The target was small ribosomal subunit protein uS15 from Arthrobacter sp.

Target sequence: MALDAAVKQSIIKDFATSEGDTGSPEVQVAVLTQRIKDLTEHMKEHKHDFHTQRGLLAMVGRRKRMLTYLKNTDINRYRALIERLGLRR

Starting minibinder sequence: SDALMRLSEKQEAALVRAIERLIRRAEAGEEEDEEDEDEDDDNGDAALFGLFELMRIFWIIEQNPKSSPKNKKKAKAAIKRLDKRALAILAALN

In silico complex, binder last:
Amino acid sequence: MALDAAVKQSIIKDFATSEGDTGSPEVQVAVLTQRIKDLTEHMKEHKHDFHTQRGLLAMVGRRKRMLTYLKNTDINRYRALIERLGLRR
Amino acid sequence: SDALMRLSEKQEAALVRAIERLIRRAEAGEEEDEEDEDEDDDNGDAALFGLFELMRIFWIIEQNPKSSPKNKKKAKAAIKRLDKRALAILAALN
Repeated sequence: MALDAAVKQSIIKDFATSEGDTGSPEVQVAVLTQRIKDLTEHMKEHKHDFHTQRGLLAMVGRRKRMLTYLKNTDINRYRALIERLGLRR
Repeated sequence: SDALMRLSEKQEAALVRAIERLIRRAEAGEEEDEEDEDEDDDNGDAALFGLFELMRIFWIIEQNPKSSPKNKKKAKAAIKRLDKRALAILAALN
């Protein structure tokens, strides 16, 4: 399920680490988090959509890898991001 | 899969019972894990993978014309439980 372009742009702007940042771990994790939320809502109505389940698993795994990367390279940025997104804990 | 389509009714019933037992044990074990001081580090994607794979297996049983009505009913109920658990994990991940 594709993310609405206006929503995606808003998330990118909110999580950018510098002007023009579209690809930092913070931006990527933030976009993935919203996509995971949207697909989770889709699953509530479409319980047998195994294609969507596969896509959801891929996004959850990708977000985990990005978060692990950030945690291992800059723990303070990791903690700030987790807090901002309300992830885990 | 092709192997699931070739099970006898007795073999299919045994498989359904074994998976149902695993699901119930996993649900009970999760309550015990809350008492442990385990880290909240996320194994949620592995748990989701397992839940989705079990849901797919039960869905194949539900759709298979050779499956007994009893096993189809059990498969439908199992999918509902697994879906509820998967949504709970997804909520915890966000």

All structures and binding changes described here were predicted by a computational model, not measured.

Trial 1 made Asp83→Asn in helix 3 of the binder, where the aspartate had formed a salt bridge with target Lys47. Set against the starting design, the variant was superior in predicted binding and became the baseline. Asn83 still lay against Lys47 and now hydrogen-bonded to the backbone of target Met43, while binder Met55 and Ile79 also reached Lys47. An amide can donate a hydrogen bond where a carboxylate cannot, which probably outweighed the lost charge pair.

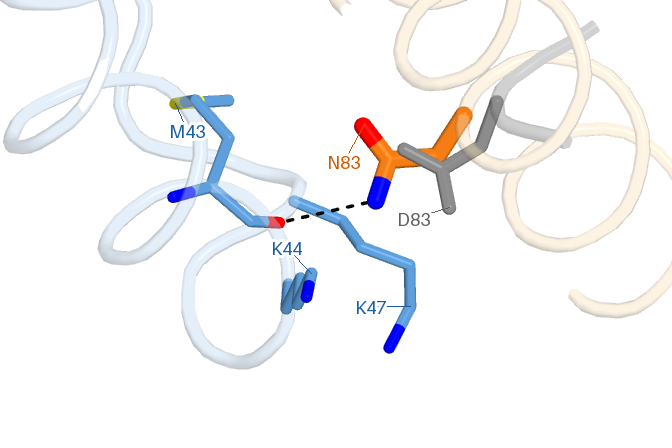
Asp83→Asn beside target Met43, Lys44 and Lys47, with the old side chain gray, the new one orange and target residues blue. Here and below, any dashes link polar atoms that lie close in one sampled model; only those that persist from model to model count as bonds in the text.

Trial 2 made Leu90→Pro in helix 3, replacing a side chain that rested on target Thr40 and Leu56. Predicted affinity fell. Pro90 made a backbone hydrogen bond to target Arg63 but kept neither of leucine's contacts, and binder Asn94 lost its own bond to Arg63. Proline likely both removed nonpolar packing and distorted the helix.

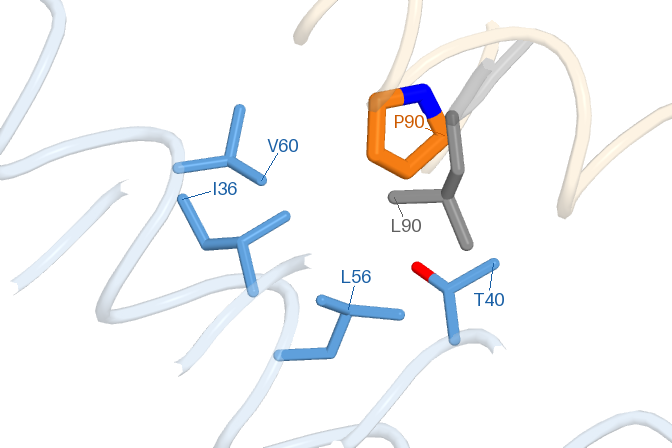
Leu90→Pro with target Ile36, Thr40, Leu56 and Val60.

Trial 3 combined Gly44→Leu and Asp45→Ile in helix 2. Gly44 had no lasting target contact, and Asp45 had a salt bridge to target Lys64. Modelled binding improved greatly, and both mutations entered the baseline. Ile45 packed against target Val60 and Lys64, suggesting that this patch suited a hydrophobic side chain better than a counter-charge. Leu44 found no partner but may have steadied the helix; the two effects were not separated.

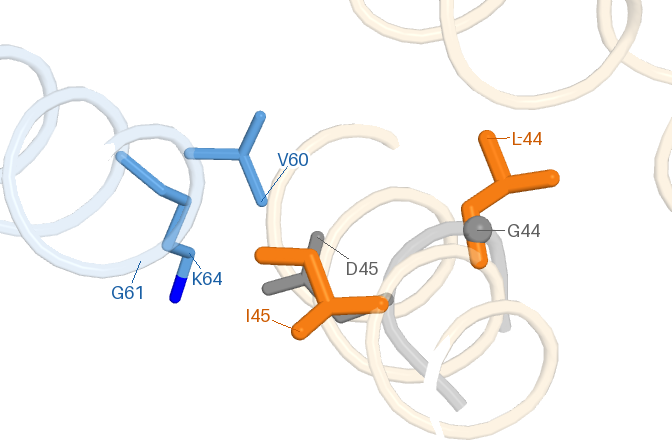
Gly44→Leu and Asp45→Ile near target Val60, Gly61 and Lys64.

Trial 4 paired Glu31→Val, in a loop, with Asp38→Gly in helix 2. Glu31 had grazed target Arg89, and Asp38 target Lys64 and Thr68. In the model, the variant looked like a worse binder than the baseline. Neither new residue held a contact, and binder Ile45 slipped off Lys64. Removing two acids near basic target residues, or loosening the helix with glycine, could have been responsible.

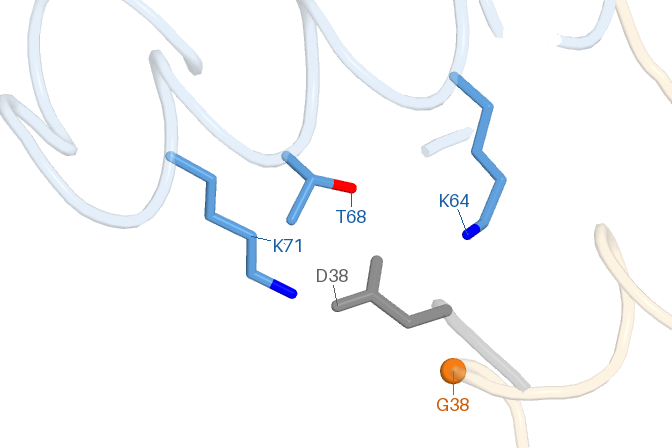
Asp38→Gly with target Lys64, Thr68 and Lys71.

Trial 5 made Asp38→Arg and Arg56→Glu in helix 2. Asp38 had skimmed target Lys64 and Thr68, while Arg56 had lain on target Phe50. Introducing the pair lowered computed affinity. Both new residues kept those contacts, and Glu56 even added a salt bridge to target Arg54, though binder Leu93 left target Val60. The contacts explained little; a positive charge near Lys64 was one possible cost.

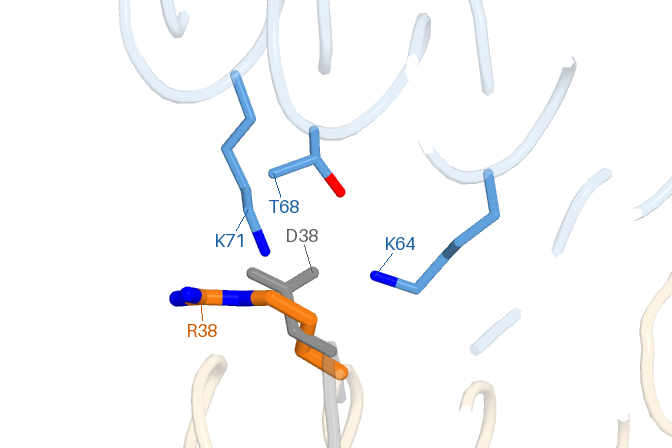
Asp38→Arg with target Lys64, Thr68 and Lys71.

Trial 6 tested Glu62→Leu in helix 2 with Asn83→Trp. Glu62 had brushed target His48, and Asn83 had touched target Lys47 and bonded to the Met43 backbone. Compared with the baseline, predicted binding was far inferior. Leu62 made no steady contact, while Trp83 spread over target Met43, Lys44 and Lys47 without the hydrogen bond. Binder Phe52 and Ile79 also lost contacts, so the bulky ring may have wedged the surfaces apart.

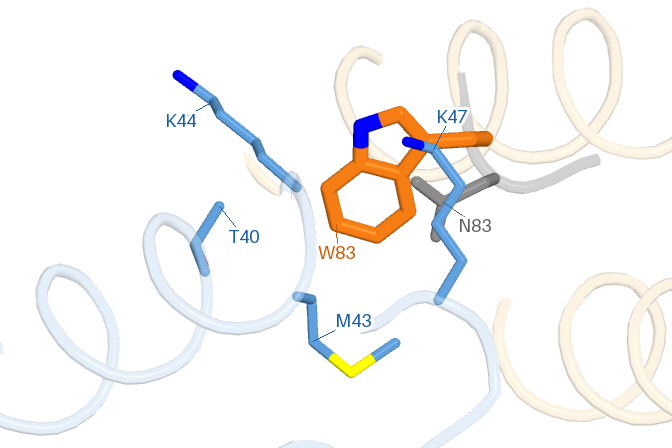
Asn83→Trp among target Thr40, Met43, Lys44 and Lys47.

Trial 7 made Phe49→Lys in helix 2, where the ring had leaned on target Leu57. With lysine in place, predicted affinity held, and the baseline was kept. Lys49 also reached Leu57, its aliphatic stem presumably standing in for the ring.

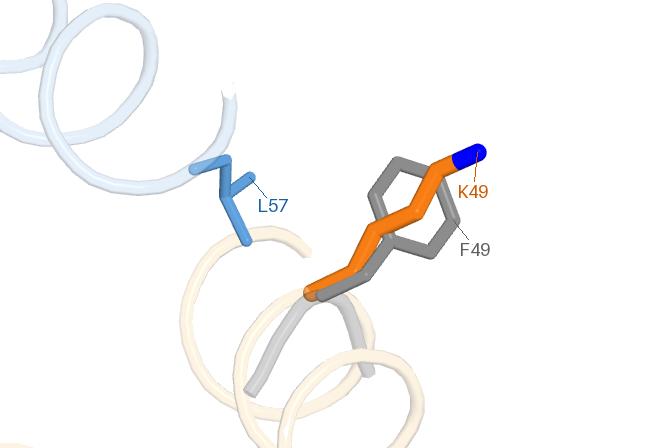
Phe49→Lys beside target Leu57.

Trial 8 shortened two acids through Glu31→Asp and Glu34→Asp. Glu31 had just reached target Arg89, and Glu34, in helix 2, had rested on target Lys71. Modelled binding held steady, and neither was adopted. Asp31 had no stable contact and Asp34 stayed on Lys71, suggesting that length mattered little when the charge was preserved.

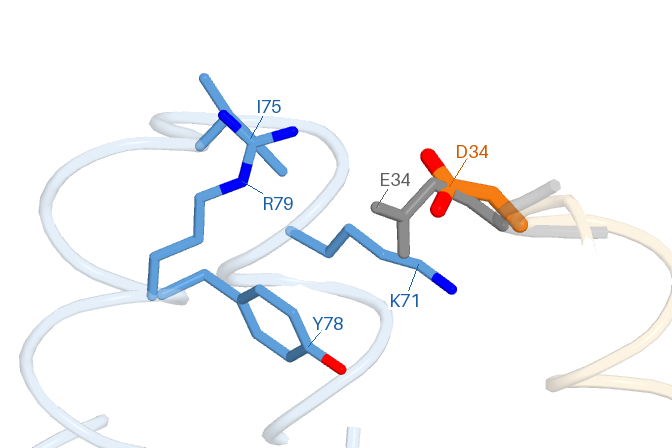
Glu34→Asp with target Lys71, Ile75, Tyr78 and Arg79.

Trial 9 combined Phe52→Lys and Met55→Val in helix 2. Phe52 had nestled against target Met43, Gln53 and Leu57, while Met55 had lightly touched target Lys47 and Gln53. The prediction showed a much worse binder than the baseline. Lys52 hydrogen-bonded to Gln53 and kept Leu57 but lost Met43, and Val55 met target Phe50. Binder Ile79 came off target Lys47 and His48, and binder Asn83 lost its hydrogen bond. A charge in the largely nonpolar seat of Phe52 was the likeliest cause, though it was not tested alone.

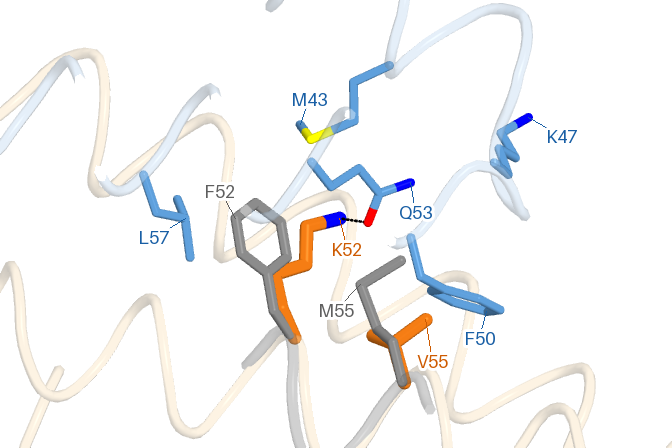
Phe52→Lys and Met55→Val with target Met43, Lys47, Phe50, Gln53 and Leu57.

Trial 10 made Lys80→Ile in helix 3, where the lysine had lain alongside target Lys47. The mutation left predicted affinity about the same and was not kept. Ile80 made the same contact, which apparently needed only a stretch of hydrocarbon.

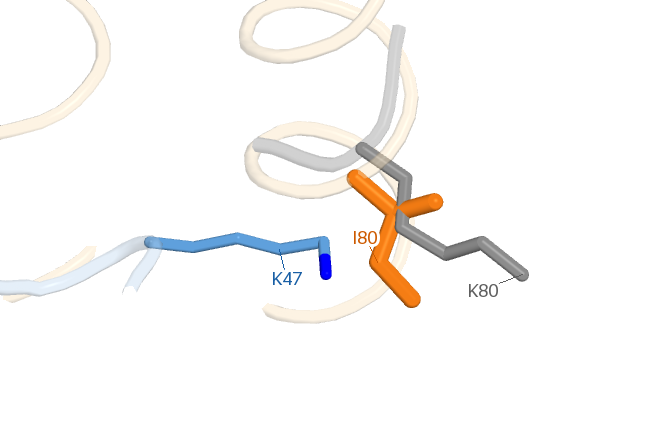
Lys80→Ile beside target Lys47.

Trial 11 paired Glu31→Gln with Phe49→Asp, at positions that had grazed target Arg89 and packed against target Leu57, respectively. Computed binding was indistinguishable from that of the baseline, which stayed in place. Gln31 held no contact, and Asp49 remained against Leu57. Having accepted either charge, position 49 seemed to lie on the solvent-exposed rim.

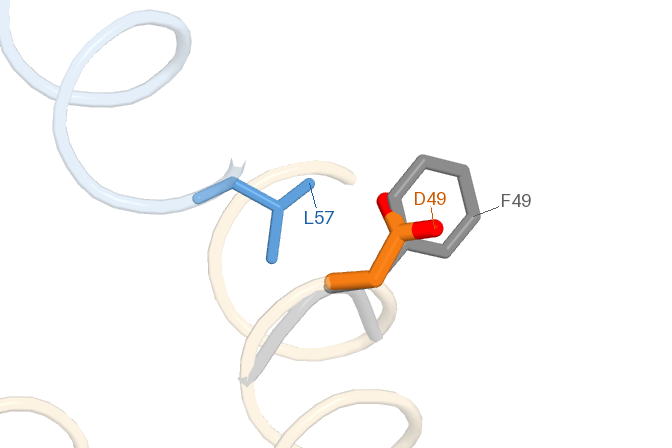
Phe49→Asp beside target Leu57.

Trial 12 tested Ile45→Ala with Leu93→Phe in helix 3. Both old residues had touched target Val60; Ile45 also met target Lys64, and Leu93 made a backbone hydrogen bond to target Arg63. When the pair went in, expected affinity dropped. Ala45 only brushed target Leu57, and Phe93 kept Val60 but lost the hydrogen bond. Alanine was probably too small to cover the patch, although either mutation could have contributed.

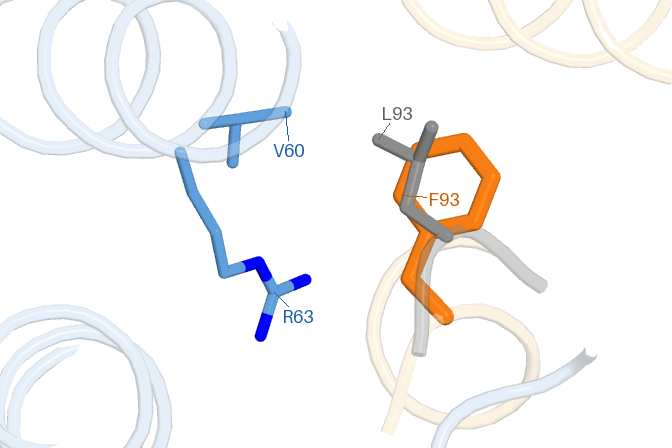
Leu93→Phe with target Val60 and Arg63.

Trial 13 made Glu34→Asp alone, at the contact with target Lys71. Predicted binding stayed level, and the baseline was unchanged. Asp34 still touched Lys71, as in trial 8, so either acid appeared to serve.

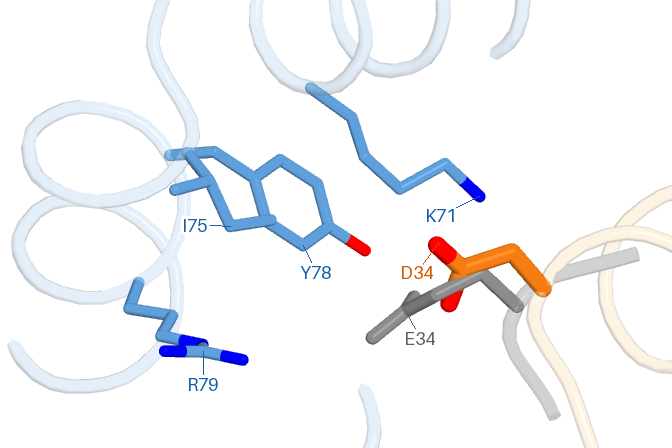
Glu34→Asp near target Lys71, Ile75, Tyr78 and Arg79.

Trial 14 combined Glu37→Tyr and Asp41→Glu in helix 2, where the old residues had rested on target Arg89 and Lys64, respectively. As modelled, the variant looked neither better nor worse than the baseline and was set aside. Both contacts survived, Tyr37 also reached target Arg88, and Glu41 formed a salt bridge with it. These additions may have been too exposed to water to count for much.

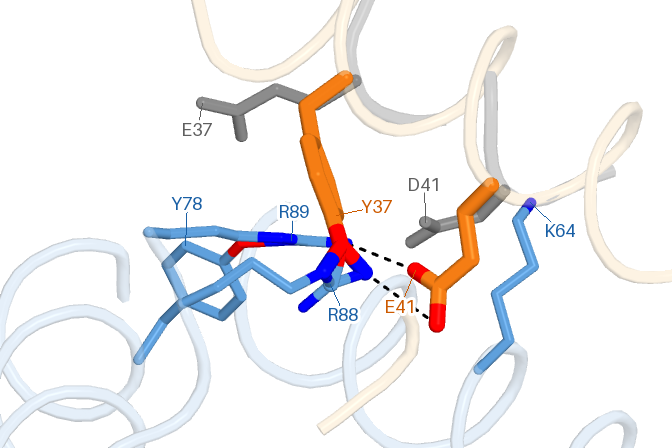
Glu37→Tyr and Asp41→Glu with target Lys64, Tyr78, Arg88 and Arg89.

Trial 15 made Glu34→Asp and Glu37→Asp, shortening the acids that touched target Lys71 and Arg89. Introducing them maintained predicted affinity, and the baseline stood. Asp34 lost steady contact and Asp37 only skimmed Arg89, which suggested that close packing was dispensable in this acidic stretch.

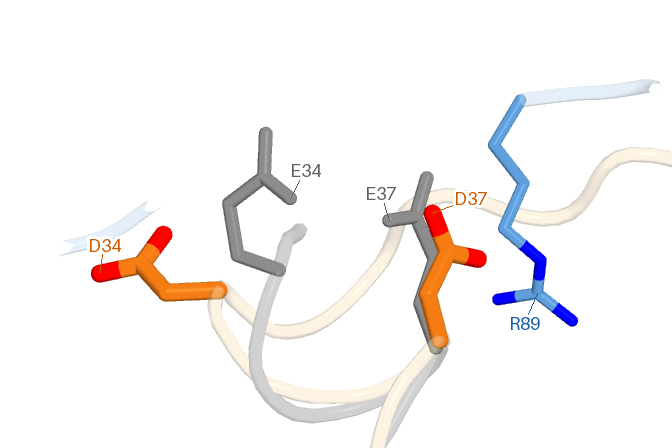
Glu34→Asp and Glu37→Asp with target Arg89, the old binder laid onto the new pose.

Trial 16 paired Met55→Glu with Arg56→Val. Met55 had grazed target Lys47 and Gln53, and Arg56 had lain on target Phe50. Against the baseline, computed binding was far inferior. Glu55 hydrogen-bonded to Gln53 and Val56 still touched Phe50, but binder Ile79 left Lys47 and binder Asn83 lost its bond to target Met43. A partly buried carboxylate may have disturbed this region, or valine, short and poorly suited to helices, may have replaced arginine badly.

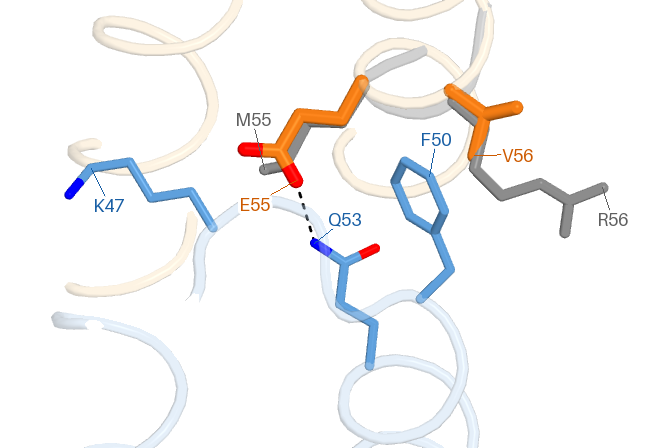
Met55→Glu and Arg56→Val with target Lys47, Phe50 and Gln53.

Trial 17 made Phe52→Lys and Trp59→Lys in helix 2. Phe52 had contacted target Met43, Gln53 and Leu57, and Trp59 target His48. Predicted affinity fell sharply. The model could not place the binder reliably, so no new contacts could be read. Exchanging two aromatic rings for positive charges, facing an already basic target, probably dismantled the core of the interface.

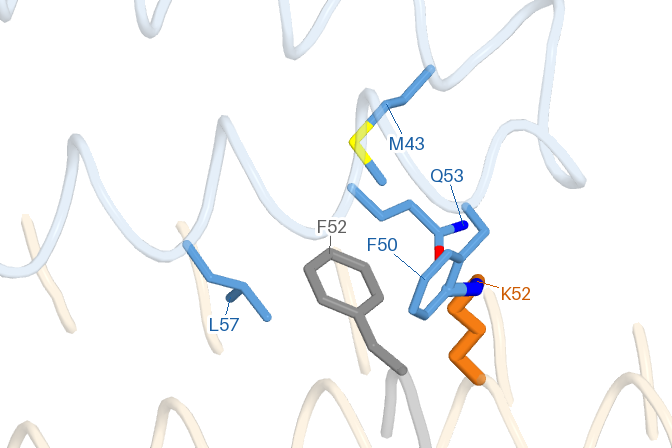
Phe52→Lys with target Met43, Phe50, Gln53 and Leu57.

Trial 18 combined Asp40→Leu and Leu51→Ala, at helix 2 positions with no lasting target contact. Modelled binding improved, and both mutations joined the baseline. Leu40 only grazed target Arg88, and Ala51 stayed out of contact. Elsewhere, binder Ala26, Met55 and Leu87 gained contacts with target Arg88, Lys47 and Thr40, respectively, while binder Phe52 and Leu87 left target Met43. Direct contacts did not explain the gain; the helices may have settled differently.

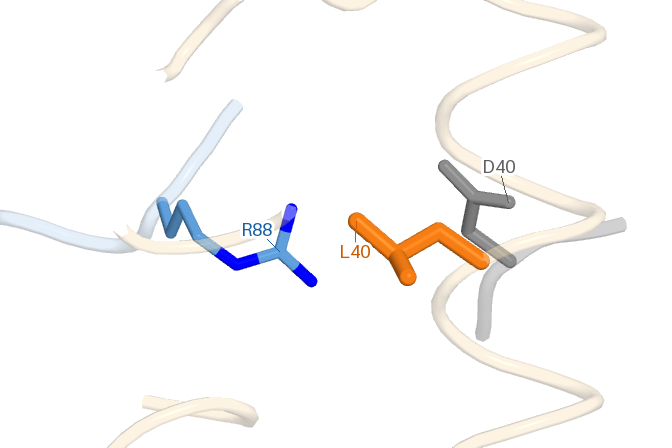
Asp40→Leu beside target Arg88.

Trial 19 tested Trp59→Arg with Pro65→Leu. Trp59 had covered target His48 and Phe50, whereas Pro65 sat in a loop without steady contact. The variant was predicted to be a much worse binder than the baseline, and no trustworthy arrangement of the complex emerged. Loss of the indole's broad packing surface would fit both this result and trial 17, though removing the proline could also have unsettled the loop.

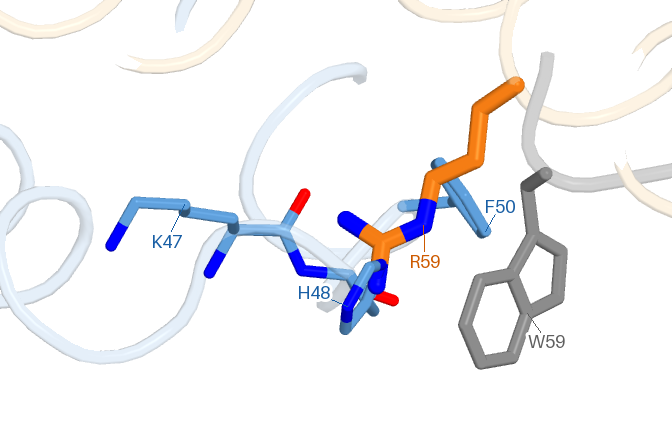
Trp59→Arg with target Lys47, His48 and Phe50, the variant laid onto the earlier design's pose.

The best design overall came from trial 18 and carried Asp40→Leu, Gly44→Leu, Asp45→Ile, Leu51→Ala and Asp83→Asn. Its predicted binding was far better than that of the start, and its interface was modelled with confidence.

Final sequence: SDALMRLSEKQEAALVRAIERLIRRAEAGEEEDEEDEDELDDNLIAALFGAFELMRIFWIIEQNPKSSPKNKKKAKAAIKRLNKRALAILAALN

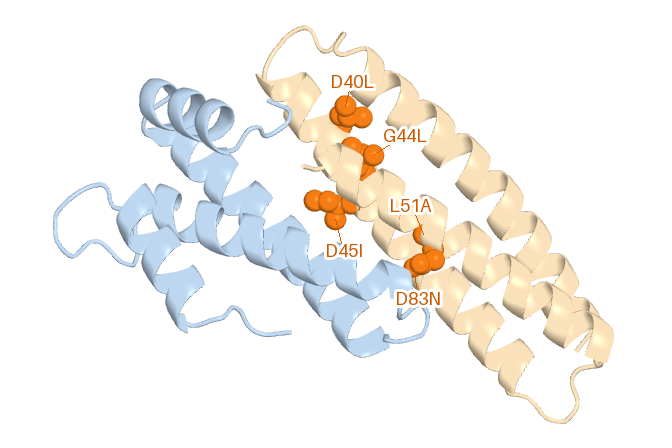
The whole final complex, with the target pale blue, the binder pale orange and side chains that differ from the start as orange spheres.

Against this target, the predictions favored a hydrophobic face on binder helices 2 and 3: Ile45 and Leu93 on target Val60, Phe52 on target Leu56 and Leu57, Trp59 on target His48 and Phe50, and Leu90 on target Thr40 and Leu56. At binder position 83 they preferred a small amide, able to bond to the target Met43 backbone, over an acid. They also favored retaining binder Met55 and Arg56, long side chains lying on target Lys47 and Phe50. Of all these positions, only 83 and 90 were changed singly, so the other assignments were less certain.

Binder acids from positions 34 to 42 complemented target Lys64, Lys71, Arg88 and Arg89, but their length seemed unimportant where tested, and added salt bridges brought no evident gain. Positions 31, 49 and 80 were tolerant. The predictions disfavored proline at 90, along with variants that put a charge at 52, 55 or 59, a bulky ring at 83, a very small side chain at 45, or glycine or arginine at 38.